Biochemist: The target is the regulatory protein RecX from Chloroflexota, or possibly one domain of it: MNLKDKNTLDKAQSVAMKFINYRLRSEQELRVRLLKDFDEPVIKSTISKMYELKFLDDTRFAKSFTESRINSKPKSMSYIKKELSKKGISKENIDLATKNIDDHKTCHELAAKKSKSLSRLPWVKFQQKMLGYLIRRGFNYSIANSATKKVWEEIQSDF

The starting nanobody, numbered sequentially along its chain, is: QVQLQESGGGLVQAGGSLRLSCAVSGSISDMNPLDWYRQAPGKQRELVASLLINGYTDYADSVKGRFTITRDNAKNTVYLQMNSLKPEDTAVYYCHAIRVRTTGPFRVYDYWGQGTQVTVSS

The two are predicted to dock like this:
């Protein structure tokens, strides 16, 4: 490898490290970043080096991404699977990362939290706003409707 | 040259706790990852906990929920809090760190401590 090729590879590896140091990245995210500035042989060598150093791990990425989505702004299982697919995660790793998601539990907890801002509304308006909110987060109508009714009953039984 | 020195090992009864410390003779602020490994007698060395510079942590399945890796950049120290210890946790524990130089030639520096013995009696 001549000096010019070594300098290009060093630059690509440095770009990759800065990119990964900011947050966990999928392999596809790193590939897209490197495509802006480098040719395929350099990109392949850089990605291989990042795997060797254990800085890339799509299984780890998928698990961390899923946990973040559930813990901060909860989404349905199907919503999270679509996001992971857009990040280039394999079906096997998507299924592994999402296998313990309970949409009924997640939806109810989300609805209970949202209901505090909707508690003064009459049922019809409460239902419309809550269903829209839950459906936008990827929950199907059956699950969203069940959570909406359950939370409404819980509000009516409180002081 | 960067040196890693573990401390805090010892003998503890099952169900007990220990906190391991790894003092580093240089700045840890740019090291990625910071790890703890362990090696039980007759076994291969295994990754126990990893802490990335971005704050992500990962743990071996056998220690999840019981062990916590942390760092203190001001003290250049890495910690492993070990709770609910089991006899199976008996091993020599090693601190590990990687520094990557990104200015000029790309270089990877791999640092290991000497290890500290943890013994968990039943």

Structural biologist: All structures and effects on binding here are computed predictions, not laboratory measurements.

Biochemist: The binder's G104, in CDR3, has no steady contact with RecX. Is the G104R mutant predicted to bind more tightly than the starting design?

Structural biologist: No, far more weakly, and the model finds no reliable way to dock it. Contacts don't explain this, though the loop may need glycine's flexibility or small size.

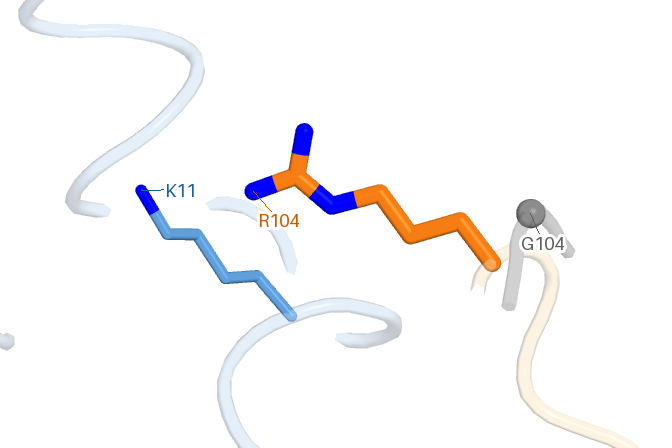
G104R near target K11, with the old side chain in gray, the new one in orange and target residues in blue. Each close-up shows one of several predicted models, with close polar atoms joined by dashes; some don't hold up in repeat predictions, and the text doesn't count them.

Biochemist: In CDR2, the binder's I53 rests against target N21. Does I53T strengthen or weaken the modelled complex?

Structural biologist: Weakens it greatly, leaving no trustworthy binding arrangement. Threonine may be too short to supply the hydrocarbon bulk this position needs.

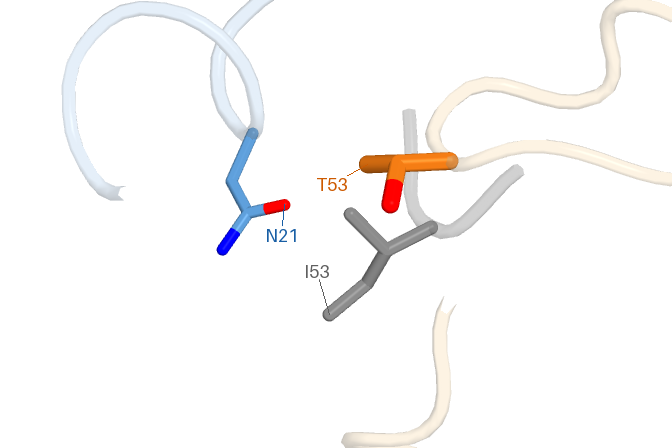
I53T beside target N21.

Biochemist: Next door, the binder's N54 lies against target R23. Which way does N54D push predicted binding?

Structural biologist: Downward. The aspartate keeps that contact and hydrogen-bonds to the backbone of target L24, while binder T102 picks up target K18. But no salt bridge forms with the arginine, so the charge may cost more to desolvate than it returns.

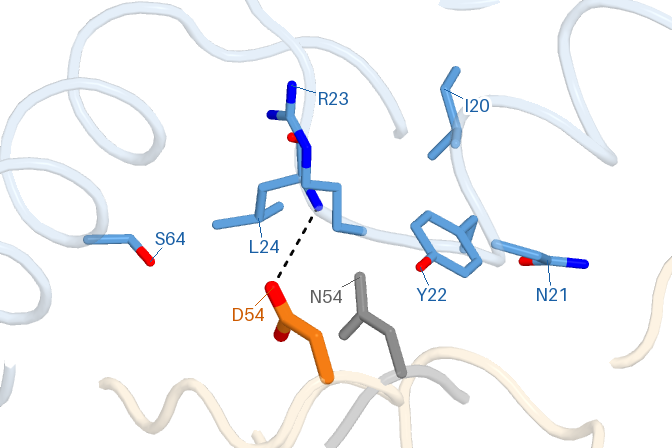
N54D with target residues including N21, R23 and L24.

Biochemist: The binder's F106, in CDR3, touches target D10, Q13 and L53. Is F106I expected to bind more tightly?

Structural biologist: No, much more weakly, and its placement on RecX becomes uncertain. A broad, flat ring probably covers this helical surface in a way that a smaller, branched side chain cannot.

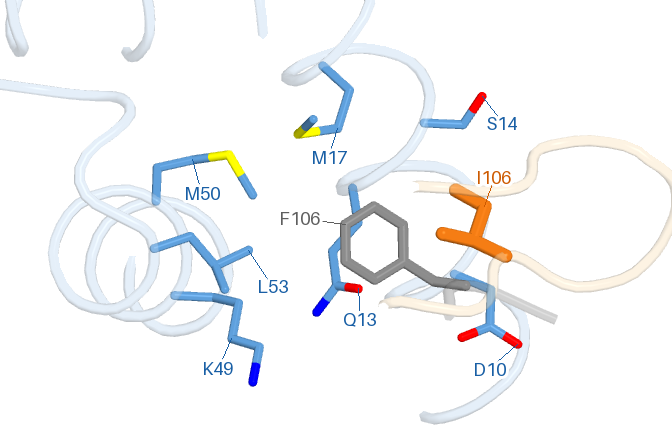
F106I with target residues including D10, Q13 and L53.

Biochemist: The binder's I98, also in CDR3, makes no consistent target contact. Does I98L strengthen or weaken the predicted complex?

Structural biologist: Strengthens it, and this mutant becomes the current lead. Leucine just grazes target L53 and F55. That hydrophobic patch suits it, but such light contact hardly explains the gain.

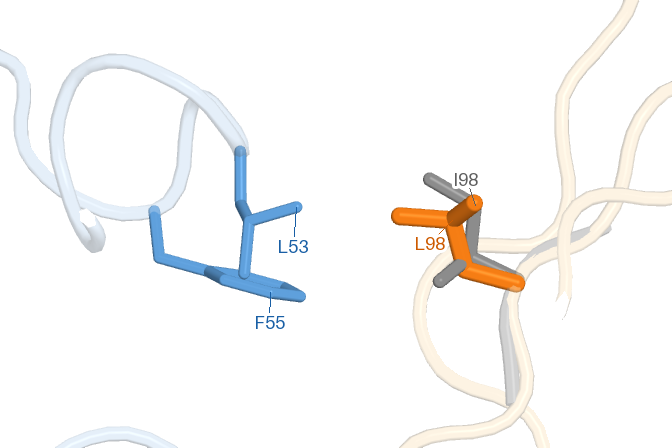
I98L near target L53 and F55.

Biochemist: In CDR1, the binder's N32 hydrogen-bonds to target N21 and leans on target F55. In which direction does N32V move computed binding?

Structural biologist: Downward. Valine keeps F55 but cannot form the hydrogen bond. Nearby contacts shuffle too: binder P33 loses F55, while CDR2 gains contacts with target L24, K54 and F55. A hydrophobic side chain beside the polar N21 may make the loops sit less well.

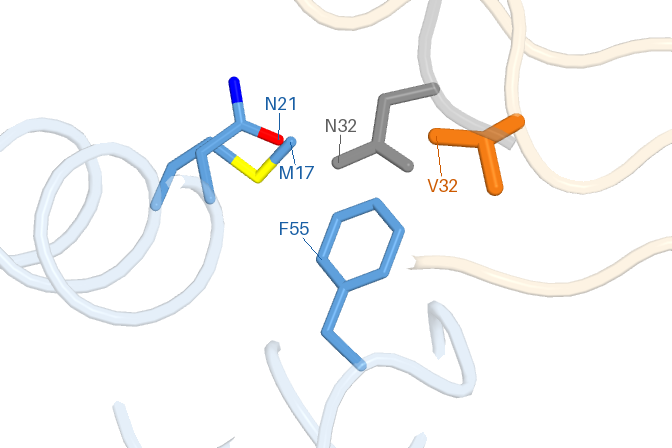
N32V with target M17, N21 and F55.

Biochemist: The binder's L52, in CDR2, only brushes target L24 and R60. Is L52D predicted to bind more tightly than the current lead?

Structural biologist: No, more weakly, despite a new salt bridge with R60. That pairing may not repay the cost of placing a charge near hydrophobic surface.

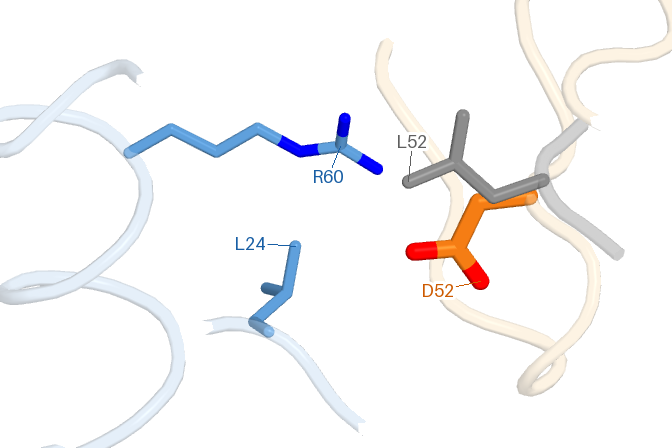
L52D with target L24 and R60.

Biochemist: The binder's P33, in CDR1, sits against target F55. Does P33R strengthen or weaken the modelled complex?

Structural biologist: Strengthens it, so the current lead now carries I98L+P33R. Arginine keeps F55, lies along target K54 and hydrogen-bonds to the backbone of target L53. Binder N54 also gains a hydrogen bond to the backbone of target I20. Arginine probably suits this helix end because its long stem can pack while its tip reaches a backbone carbonyl.

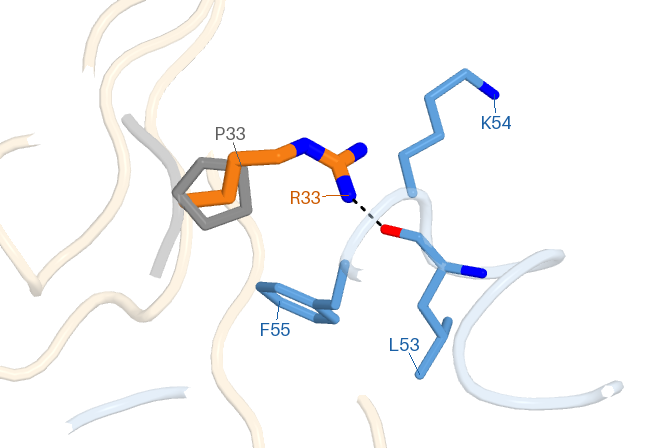
P33R with target L53, K54 and F55.

Biochemist: Back to the binder's N32, which still bonds to target N21 and touches F55. Where does N32F push predicted binding?

Structural biologist: Downward. The ring contacts target M17, N21 and F55, but the hydrogen bond is gone, and binder F106 trades target S14 for M17. The added hydrophobic bulk may disturb how CDR3 sits.

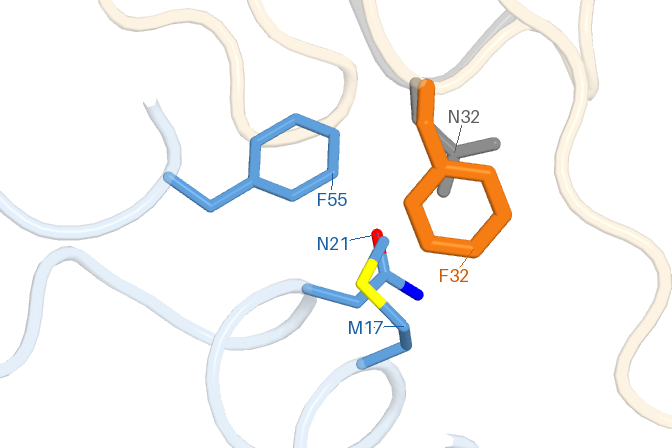
N32F with target M17, N21 and F55.

Biochemist: And N32L, replacing that same asparagine: is it expected to bind more tightly?

Structural biologist: No, more weakly. Leucine touches target M17 and F55, without the bond to N21. Binder V100 and T102 both lose M17, while binder F106 gains it and forms a backbone hydrogen bond to target D10. Again, a hydrophobic residue here seems to unsettle its neighbors.

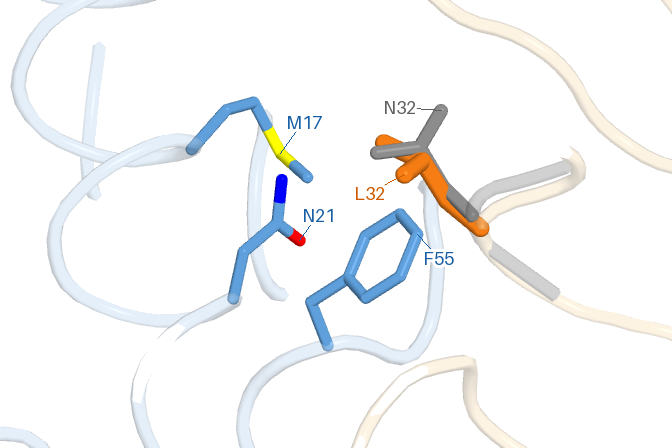
N32L with target M17, N21 and F55.

Biochemist: The binder's I53 still rests on target N21. Does I53K strengthen or weaken the predicted complex?

Structural biologist: Neither, so isoleucine stays. Lysine scarcely reaches N21, so close contact there seems dispensable. Its long hydrocarbon stem may provide bulk that threonine lacks.

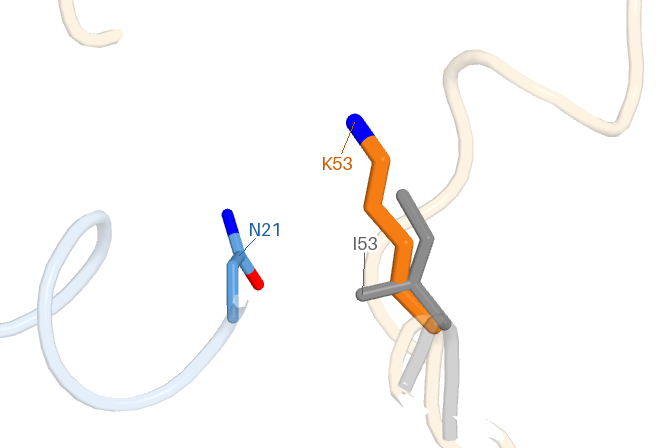
I53K beside target N21.

Biochemist: In the current lead, the binder's L52 touches target F55. Which way does L52Y push modelled binding?

Structural biologist: Nowhere; it stays put, and leucine is retained. Tyrosine keeps F55 and hydrogen-bonds to target R60 and the backbone of target K54, but binder R33 loses its contact with K54. Those changes may cancel. Unlike aspartate, tyrosine preserves a large nonpolar surface.

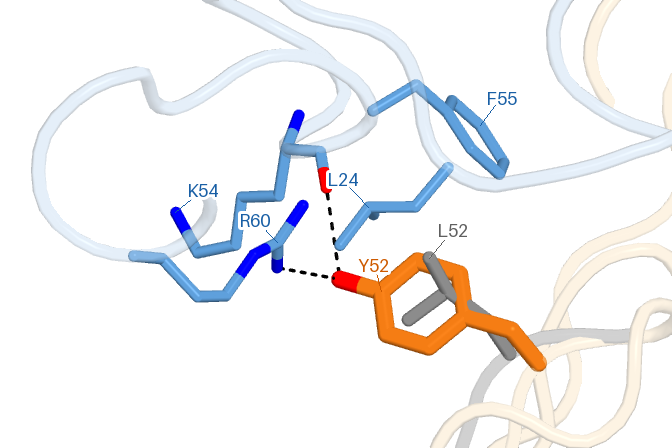
L52Y with target L24, K54, F55 and R60.

Biochemist: The binder's T102, in CDR3, lies against target S14 and M17. Is T102I predicted to bind more tightly?

Structural biologist: No, about equally, so it isn't carried forward. Isoleucine keeps both contacts, adds target K18 and makes a backbone hydrogen bond to S14. The similar branched shape seems to suffice, with no need for threonine's hydroxyl.

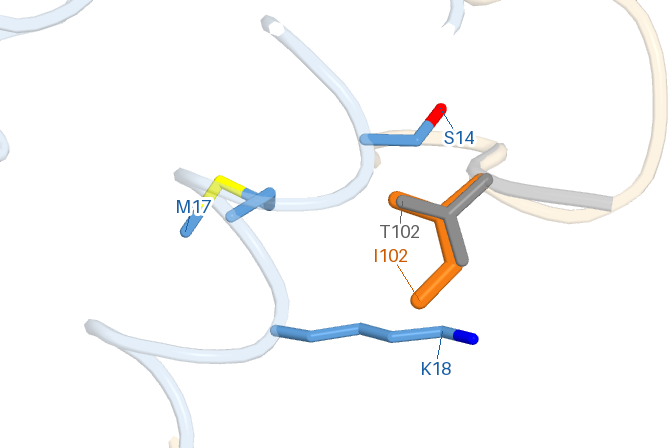
T102I with target S14, M17 and K18.

Biochemist: The binder's R107, in CDR3, has no stable contact with RecX. Does R107E strengthen or weaken the computed complex?

Structural biologist: Neither, and the current lead stands. Glutamate makes no lasting contact either, although binder Y56 loses target R60. This side chain probably faces solvent, where reversing its charge matters little.

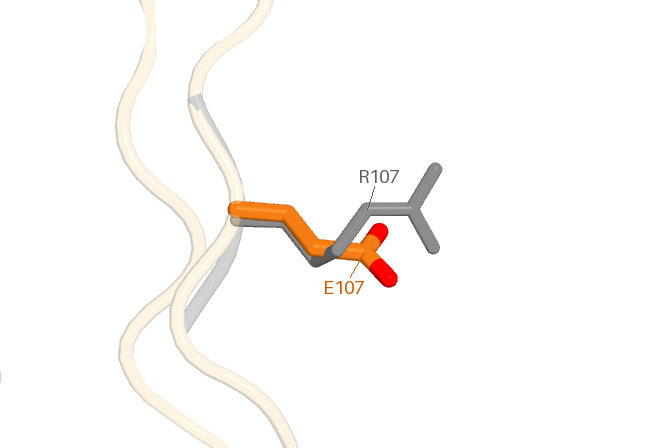
R107E, with no target residue close enough to be drawn.

Biochemist: N32G removes the binder side chain that bonds to target N21 and touches F55. In which direction does predicted binding go?

Structural biologist: It holds level, and asparagine remains. Glycine barely reaches F55, while binder N54 picks up target N21. So the hydrogen bond is dispensable, and valine, phenylalanine and leucine more likely suffer from the hydrophobic bulk they add.

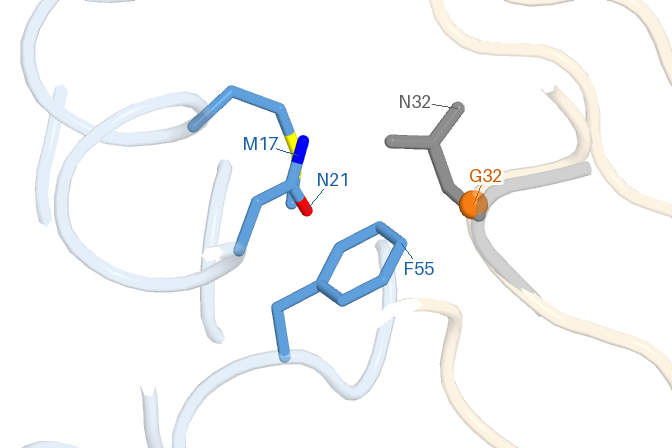
N32G with target M17, N21 and F55.

Biochemist: The binder's Y56, in CDR2, spans target L24, R60 and S64. Is Y56S expected to bind more tightly?

Structural biologist: No, binding is essentially unchanged in the model, so tyrosine stays. Serine keeps only L24, which suggests that the ring's contacts with R60 and S64 contribute little.

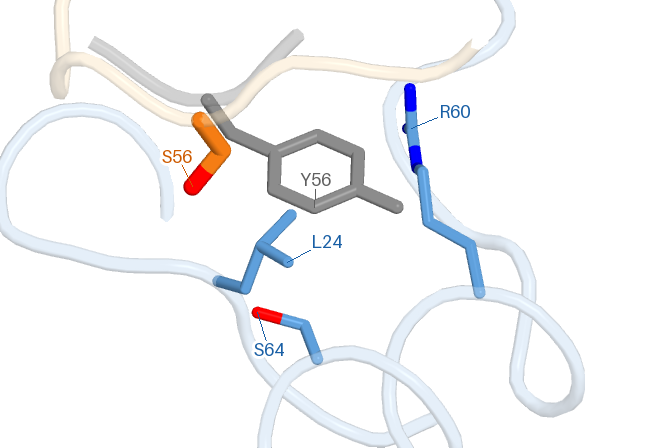
Y56S with target L24, R60 and S64.

Biochemist: The binder's L98 now rests on target F55. Does L98V strengthen or weaken the predicted complex?

Structural biologist: Neither, and leucine is kept. Valine also contacts F55, so a smaller hydrophobic residue seems adequate. Why the original isoleucine fares worse than leucine remains unclear.

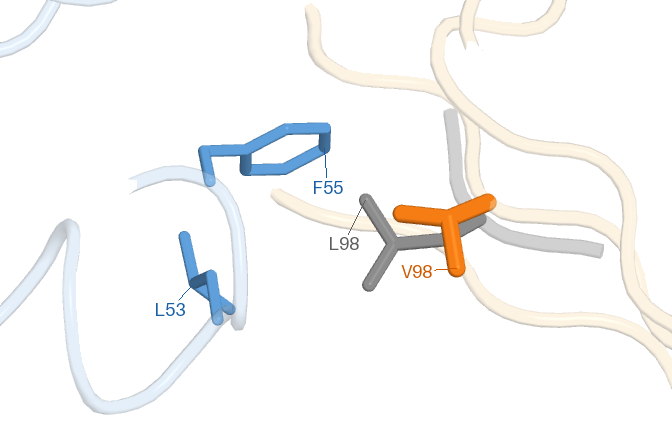
L98V with target L53 and F55.

Biochemist: Which design is best overall?

Structural biologist: I98L+P33R, which is predicted to bind better than the starting nanobody, with moderate confidence in its interface. Its sequence is: QVQLQESGGGLVQAGGSLRLSCAVSGSISDMNRLDWYRQAPGKQRELVASLLINGYTDYADSVKGRFTITRDNAKNTVYLQMNSLKPEDTAVYYCHALRVRTTGPFRVYDYWGQGTQVTVSS

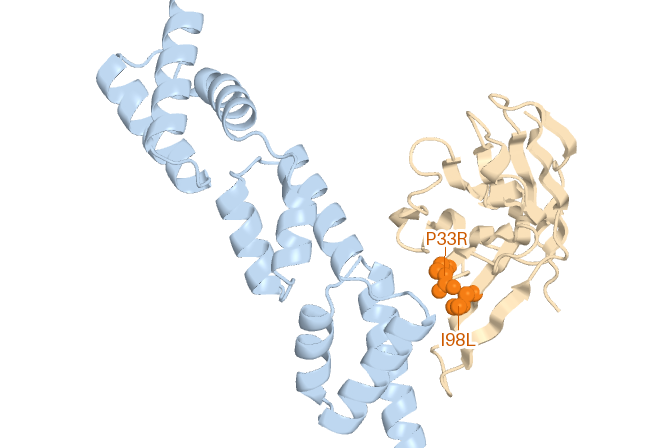
The final complex, with RecX in pale blue, the binder in pale orange and the side chains changed by I98L+P33R as orange spheres.

Biochemist: What does RecX want from a binder?

Structural biologist: The predictions favor covering target F55 with nonpolar surface, supplied by binder L52, leucine or valine at 98, and the stem of R33, whose tip reaches the target backbone. They favor the binder's aromatic F106 against target D10, Q13 and L53, and its glycine at 104. Near target N21 and R23, they favor asparagine or glycine at binder position 32, isoleucine or lysine at 53, and neutral asparagine at 54. Binder positions 56, 102 and 107 tolerate the mutations tried.

They disfavor hydrophobic side chains at binder position 32, threonine at 53, arginine at 104 and isoleucine at 106. Aspartate at 52 or 54 is also unfavorable despite the nearby target arginines, so an added salt bridge or hydrogen bond does not by itself mean tighter predicted binding.